Designing a minibinder against a PC4 domain protein

The target is a transcriptional coactivator p15 (PC4) C-terminal domain-containing protein from an Armatimonadota bacterium: MADVSGVEEQVEETAQAQPAAEGQGEAKPHPGALREAEVVAEMEIGRTSKLVFQVGKRRTGDMAFDIREYVDRPARGNSPGYTGPTRSGFRLHEENYEEFLEAVKSIGRALGYHVD

The starting binder has 76 residues: QLSKEEMKAEVIRRGNGTEDQFFELEMALGDDDGNMTVAEFAEWAKQNSPDMYRIFLAAQRVAEENGLTLEQFLRQ

In silico complex, binder last:
Amino acid sequence: MADVSGVEEQVEETAQAQPAAEGQGEAKPHPGALREAEVVAEMEIGRTSKLVFQVGKRRTGDMAFDIREYVDRPARGNSPGYTGPTRSGFRLHEENYEEFLEAVKSIGRALGYHVD
Amino acid sequence: QLSKEEMKAEVIRRGNGTEDQFFELEMALGDDDGNMTVAEFAEWAKQNSPDMYRIFLAAQRVAEENGLTLEQFLRQ
Repeated sequence: MADVSGVEEQVEETAQAQPAAEGQGEAKPHPGALREAEVVAEMEIGRTSKLVFQVGKRRTGDMAFDIREYVDRPARGNSPGYTGPTRSGFRLHEENYEEFLEAVKSIGRALGYHVD
Repeated sequence: QLSKEEMKAEVIRRGNGTEDQFFELEMALGDDDGNMTVAEFAEWAKQNSPDMYRIFLAAQRVAEENGLTLEQFLRQ
């Protein structure tokens, strides 16, 4: 248990993407994670799946963000379990952030939300 | 030289692995800029995941048998 490990994301927030839980400790990242990655938000999207929003560095030092499905699938029959990232996701350079944000706002407007 | 897909299938077979585990290897080492060096990955896998270490060794061997570095194989 300890100081910070073993604490699940005890998210009290609403259905929105939530900020990274404080004090999660020094969990080792998955091998494909950005260097110095910081989880800035998570969204539950299923019982065993979530979108994880991360900011970190590429090996070259450039800043990037990653939005990706992470799953925690138990073993079933002859299929082994898996906990980790999936191919469902993408990574963009920091310089693409503002254009990406405007594109997401466009989705909101198309769905009928008021978006400034 | 085998195709990337044939090499992937052989890695999974020899390492008794899964496509998800192969994807984790690709994510770590196969991007244009990669997230880890091969040495960093090897050390991480040895400490954290015997399954991933086994897959890594199989991939390294399959790449070598086909005249490639592991990185060349994964970036095809």

The site on the target combines many arginines, including R35, R58, R59, R68, R73, R87 and R91, with uncharged surfaces at P31, G32, Y82 and P85. The binder meets it mainly through helix 2, the following loop and helix 3. All structures and shifts in binding described here are computed, and none has been checked by experiment. Mutations are always in the binder, and each candidate is built from and compared with the running best.

Q: What happens with E24F in helix 2 and N35A in the following loop?

A: Predicted affinity is essentially unchanged, so the starting design stays. F24 gives up a hydrogen bond to target Y82 but adds contact with P31 and P85. A35 loses hydrogen bonds to target G32, R35 and R91. Added packing and lost bonds may cancel.

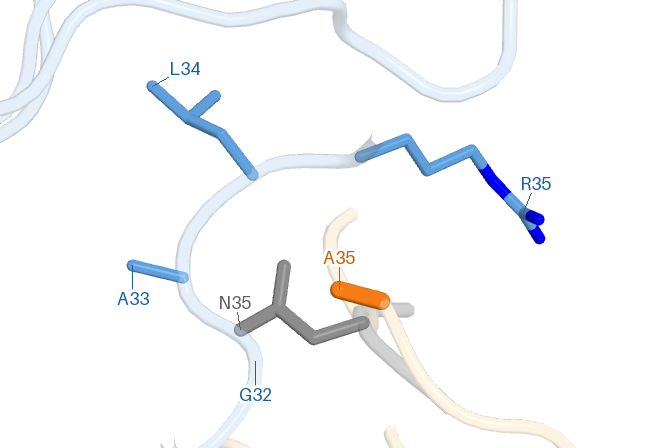
N35A beside target G32, A33, L34 and R35, with the old side chain gray, the new one orange and target residues blue. Each close-up shows one of several predicted models, with close polar atoms joined by dashes; the description keeps to bonds found in a majority of the models.

Q: What about M36Y in the loop with E40D in helix 3?

A: The pair is expected to hurt and is dropped. M36 originally rests against target P31, and E40 forms a salt bridge with target R35. The candidate cannot be placed reliably, so what replaces those contacts is unknown.

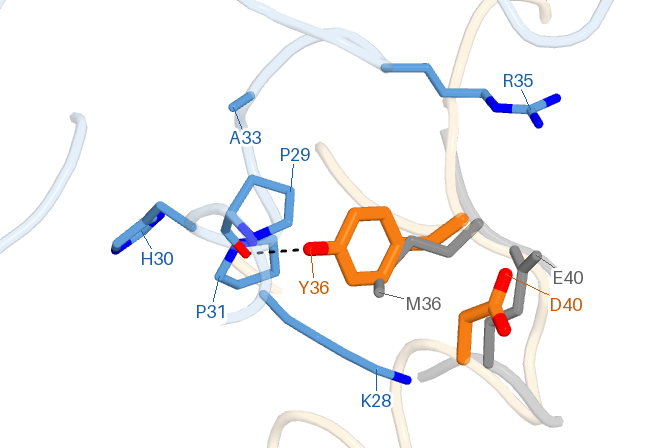
M36Y and E40D near target H30, P31 and R35.

Q: Do K8R in helix 1 and D20E in helix 2 make a difference?

A: No real change is predicted, and neither is kept. Both preserve charge and contacts: R8 remains near the similarly positive target R87, while E20 still pairs with target R73 and leans on Y82.

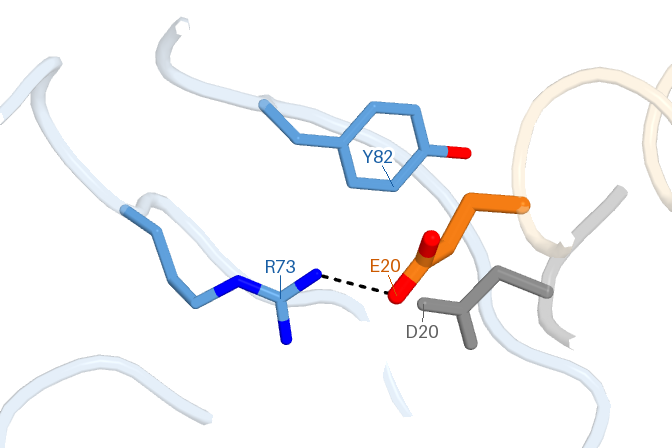
D20E with target R73 and Y82.

Q: How do E24L and M27R in helix 2 fare alongside G34A in the loop?

A: Predicted affinity increases, and this becomes the running best. L24 trades the hydrogen bond to target Y82 for nonpolar contact across P31, Y82 and P85. The binder shifts: the backbone at position 34 bonds to target R35 instead of R59, and binder D33 gains a salt bridge to target R91 as binder E40 loses its own. R27 lands near positive target R68 and R91, so it may be a liability that the other mutations outweigh.

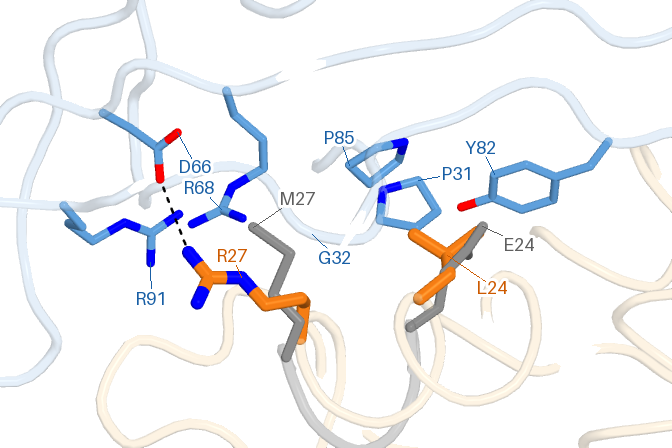
M27R and E24L among target P31, R68, Y82, P85 and R91.

Q: What follows from T18I, just before helix 2, and V38A in helix 3?

A: They are predicted to stabilize the complex, and both carry forward. T18 only grazes target P80, whereas I18 lies against Y82, whose ring suits a nonpolar neighbor. Position 38 has no lasting target contact either way, making I18 the likelier, though unproven, contributor.

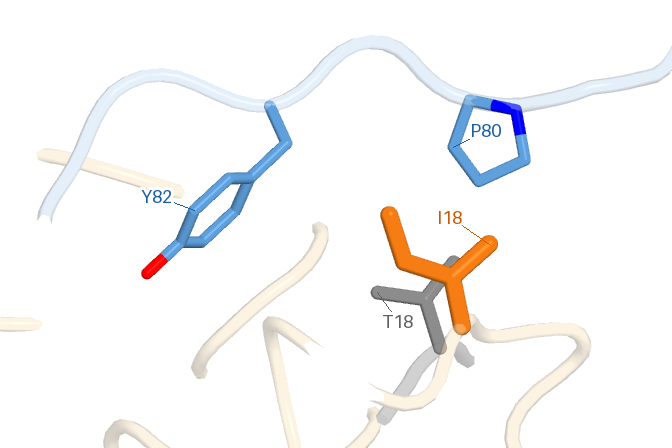
T18I beside target P80 and Y82.

Q: And F22I in helix 2 with M52Q in helix 4?

A: This is a predicted gain, and both are kept. Position 22 holds no steady contact before or after, and Q52 merely brushes target Y82. The contacts do not explain the result.

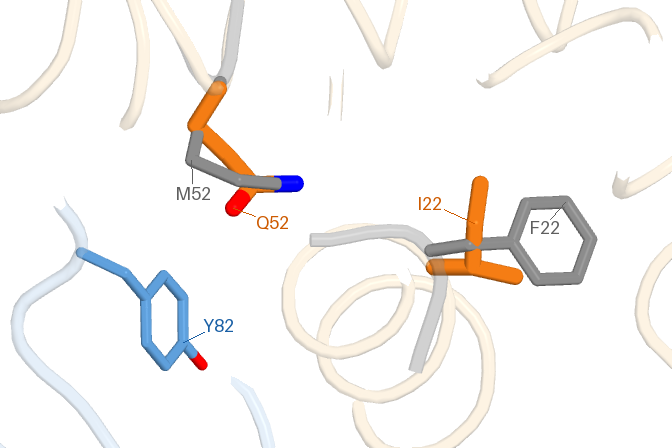
M52Q and F22I with target Y82.

Q: What does R27D do together with W44K in helix 3?

A: Predicted affinity decreases sharply, and the running best stands. D27 replaces like-charge crowding with a salt bridge to target R91, but leaves G32. K44 gives up most of tryptophan's contact with target H30 and P31. As the binder shifts, its L24 and A28 also leave target P31, suggesting that the new charge pair cannot repay the lost packing.

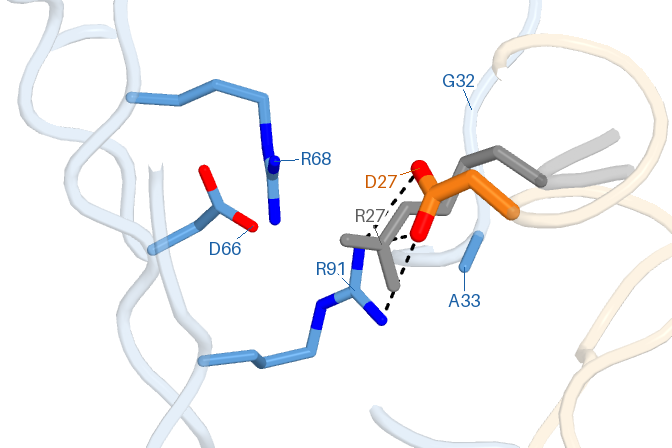
R27D near target G32, D66, R68 and R91.

Q: Suppose R27D comes with G17Q, in the loop before helix 2?

A: A large loss is predicted, and the pair is discarded. G17 only skims target P80 beforehand, and the new binding geometry is too uncertain to interpret. Suspicion falls on D27, shared with the previous candidate, although it is never tested alone.

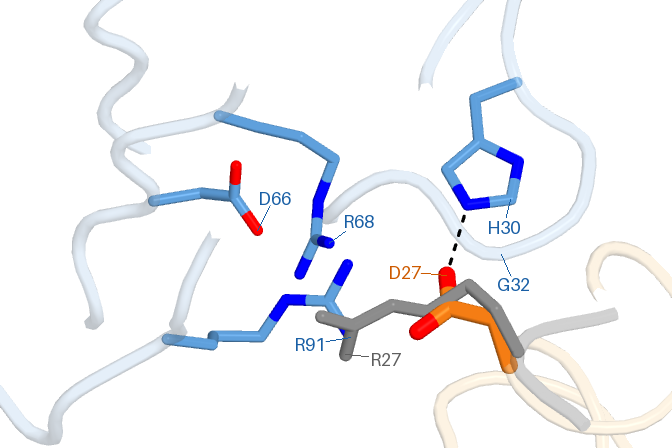
R27D with target H30, G32, R68 and R91.

Q: Where do L24A and E40P lead?

A: They are predicted to destabilize the complex greatly and are set aside. Alanine lacks leucine's reach to target P31 and P85 and scarcely meets Y82. Position 40 loses only a glancing contact with target K28, but proline may also disturb helix 3.

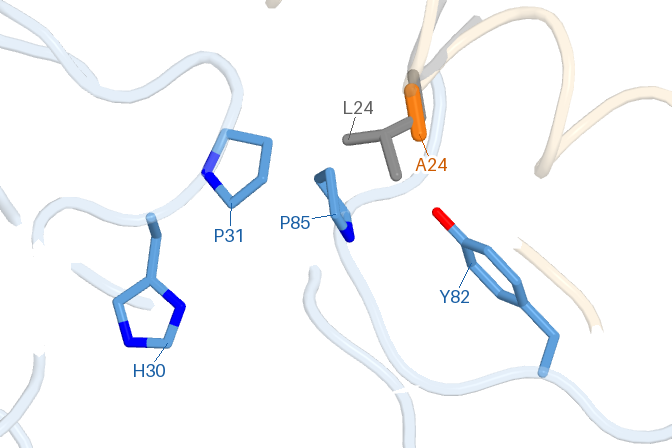
L24A beside target P31, Y82 and P85.

Q: How does the binder respond to D20H with N48L in helix 3?

A: These are expected to hurt badly, so neither stays. H20 touches target Y82 and T86 but loses the salt bridge to R73. The binder shifts, and its A34 and N35 lose hydrogen bonds to target R35, H30 and G32. Position 48 stays off the interface, though an indirect effect is possible.

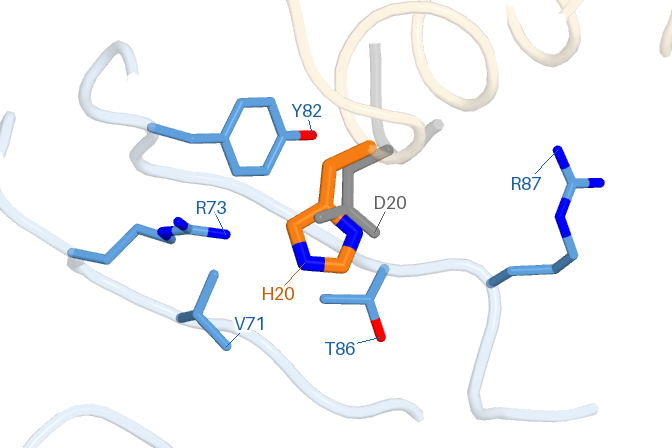
D20H near target R73, Y82 and T86.

Q: What comes of G17L and R27Y?

A: The result is a large predicted loss, and both are dropped. Y27 looks well connected, lying against target G32, R68 and P85 and hydrogen bonding to D66, R68 and R91. L17, like glycine, hardly reaches target P80, but neighboring binder I18 loses its hold on target P80 and Y82. Perhaps that loop needs glycine's flexibility, although tyrosine cannot be cleared.

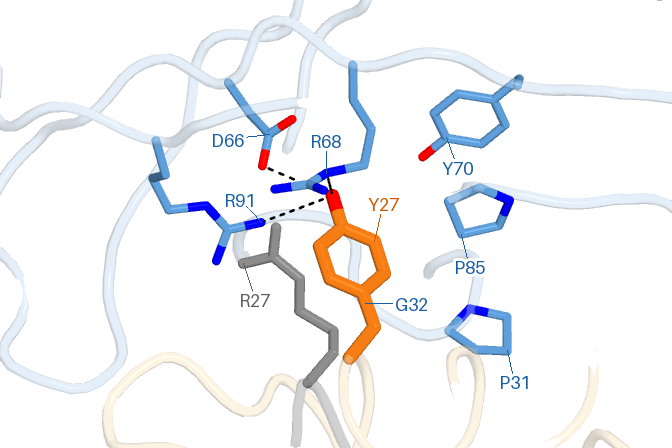
R27Y among target G32, D66, R68, P85 and R91.

Q: What if helix 2 takes D20N and F23H?

A: Predicted affinity holds about level, and the running best is retained. N20 loses the salt bridge to target R73 while touching Y82 and T86. H23 keeps target R87 but loses R68, P85 and T86. New hydrogen bonds from binder R27 to the backbone of target P85 and T86 may compensate. Losing the salt bridge therefore seems insufficient to explain the D20H candidate.

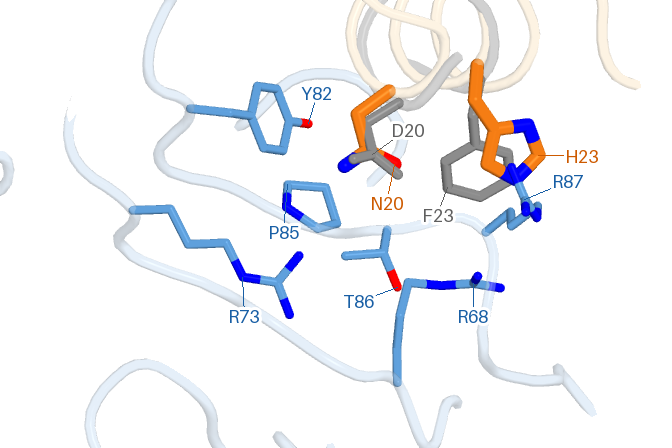
D20N and F23H with target R73, Y82, T86 and R87.

Q: How about returning to methionine with R27M, plus D32E in the loop?

A: The pair is expected to help and enters the running best. M27 fits against target G32, R68 and P85 without bringing positive charge to the arginines. The longer E32 forms a salt bridge with target R58, where D32 only grazes R59, and binder D33 adds a backbone hydrogen bond to target R35. Either mutation could contribute.

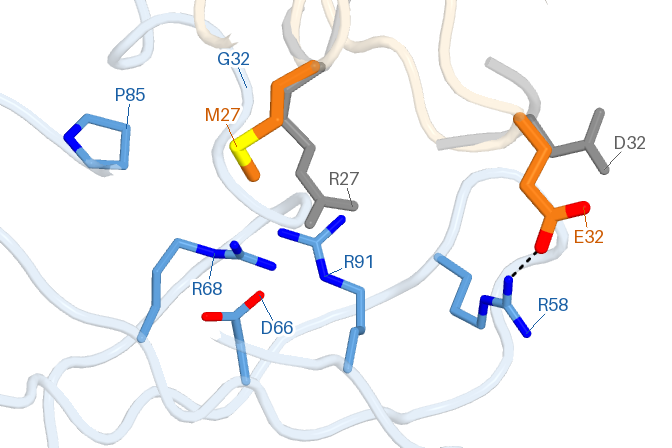
R27M and D32E near target G32, R58, R68 and P85.

Q: What is the effect of M27L with F41L in helix 3?

A: Predicted affinity decreases, and neither is adopted. L27 keeps target G32 and P85 but misses R68, plausibly because branched leucine has less reach. L41 still meets target P31, as phenylalanine does. Binder D33 and A34 also lose backbone hydrogen bonds to target R35 and R59, respectively.

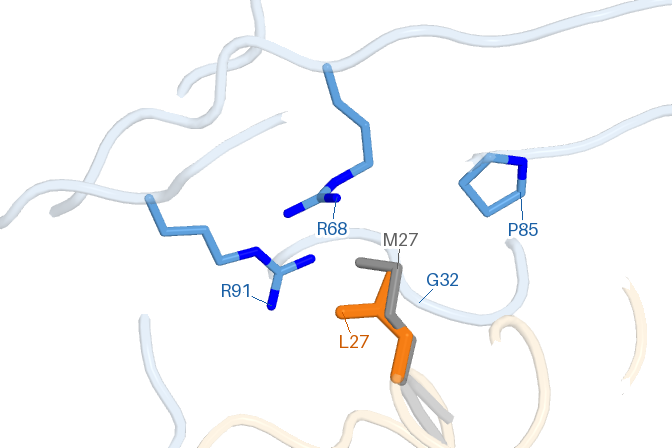
M27L beside target G32, R68 and P85.

Q: What happens when the loop takes E32D and N35P?

A: They are predicted to destabilize the complex severely and are not kept. D32 loses the salt bridge to target R58. P35 gains a backbone bond to target R35 but cannot reproduce asparagine's hydrogen bonds to the backbone of H30, G32 and A33. Binder D33 and A34 lose bonds too, suggesting a wider disturbance of the loop.

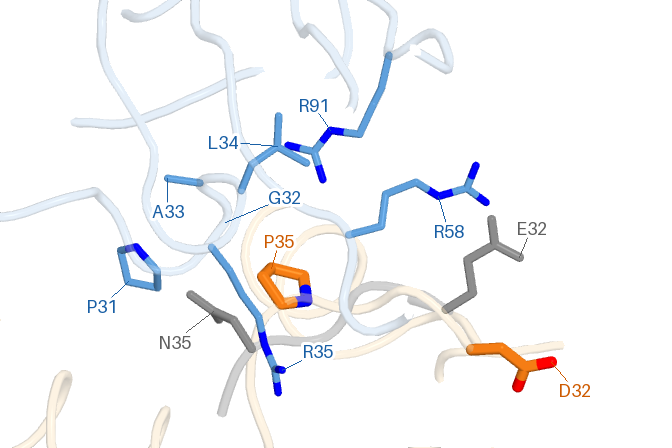
N35P and E32D with target G32, A33, R35 and R58.

Q: And with A34P and N35G?

A: A steep loss is predicted, leaving the running best in place. P34, which has no backbone amide hydrogen, loses alanine's bonds to target R35 and R59. G35 keeps none of asparagine's steady contacts, and binder E32 loses its salt bridge to target R58. Both mutations may alter the loop's shape.

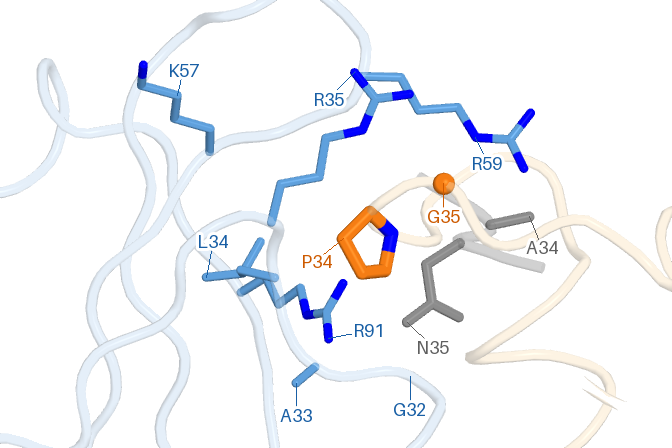
N35G and A34P near target G32, A33, R35 and R59.

The best design overall carries T18I, F22I, E24L, D32E, G34A, V38A and M52Q, with M27 restored. It has a confidently modelled interface and a large predicted gain over the start: QLSKEEMKAEVIRRGNGIEDQIFLLEMALGDEDANMTAAEFAEWAKQNSPDQYRIFLAAQRVAEENGLTLEQFLRQ

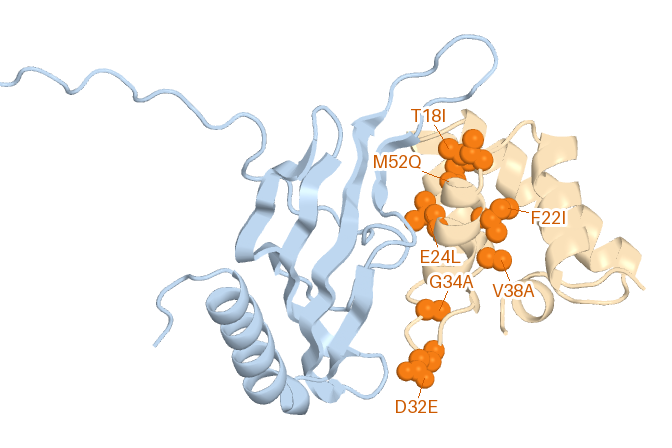
The final complex, with the target pale blue, the binder pale orange and side chains that differ from the start as orange spheres.

The predictions favor a binder that covers the target's prolines and tyrosine with nonpolar side chains. Binder I18 lies on target P80 and Y82, binder L24 spans target P31 and P85, and the binder's A28, M36, F41 and W44 gather around target P31. Binder F23 and M27 both reach target R68 and P85, with long, flexible, uncharged methionine the best-supported choice at 27.

Around this patch, the models favor acids facing arginines: binder E19 and E26 at target R87, binder E32 and D33 at target R58, and binder D20 at target R73, though that last pairing appears replaceable. They also favor a loop in which binder D33, A34 and N35 hydrogen bond to the target's loops.

Predicted losses accompany proline at binder positions 34, 35 or 40, glycine at 35, alanine at 24, histidine at 20, lysine at 44, replacement of G17, and aspartate, tyrosine or leucine at 27. Each comes with a partner mutation, so these are choices to treat warily rather than proven causes.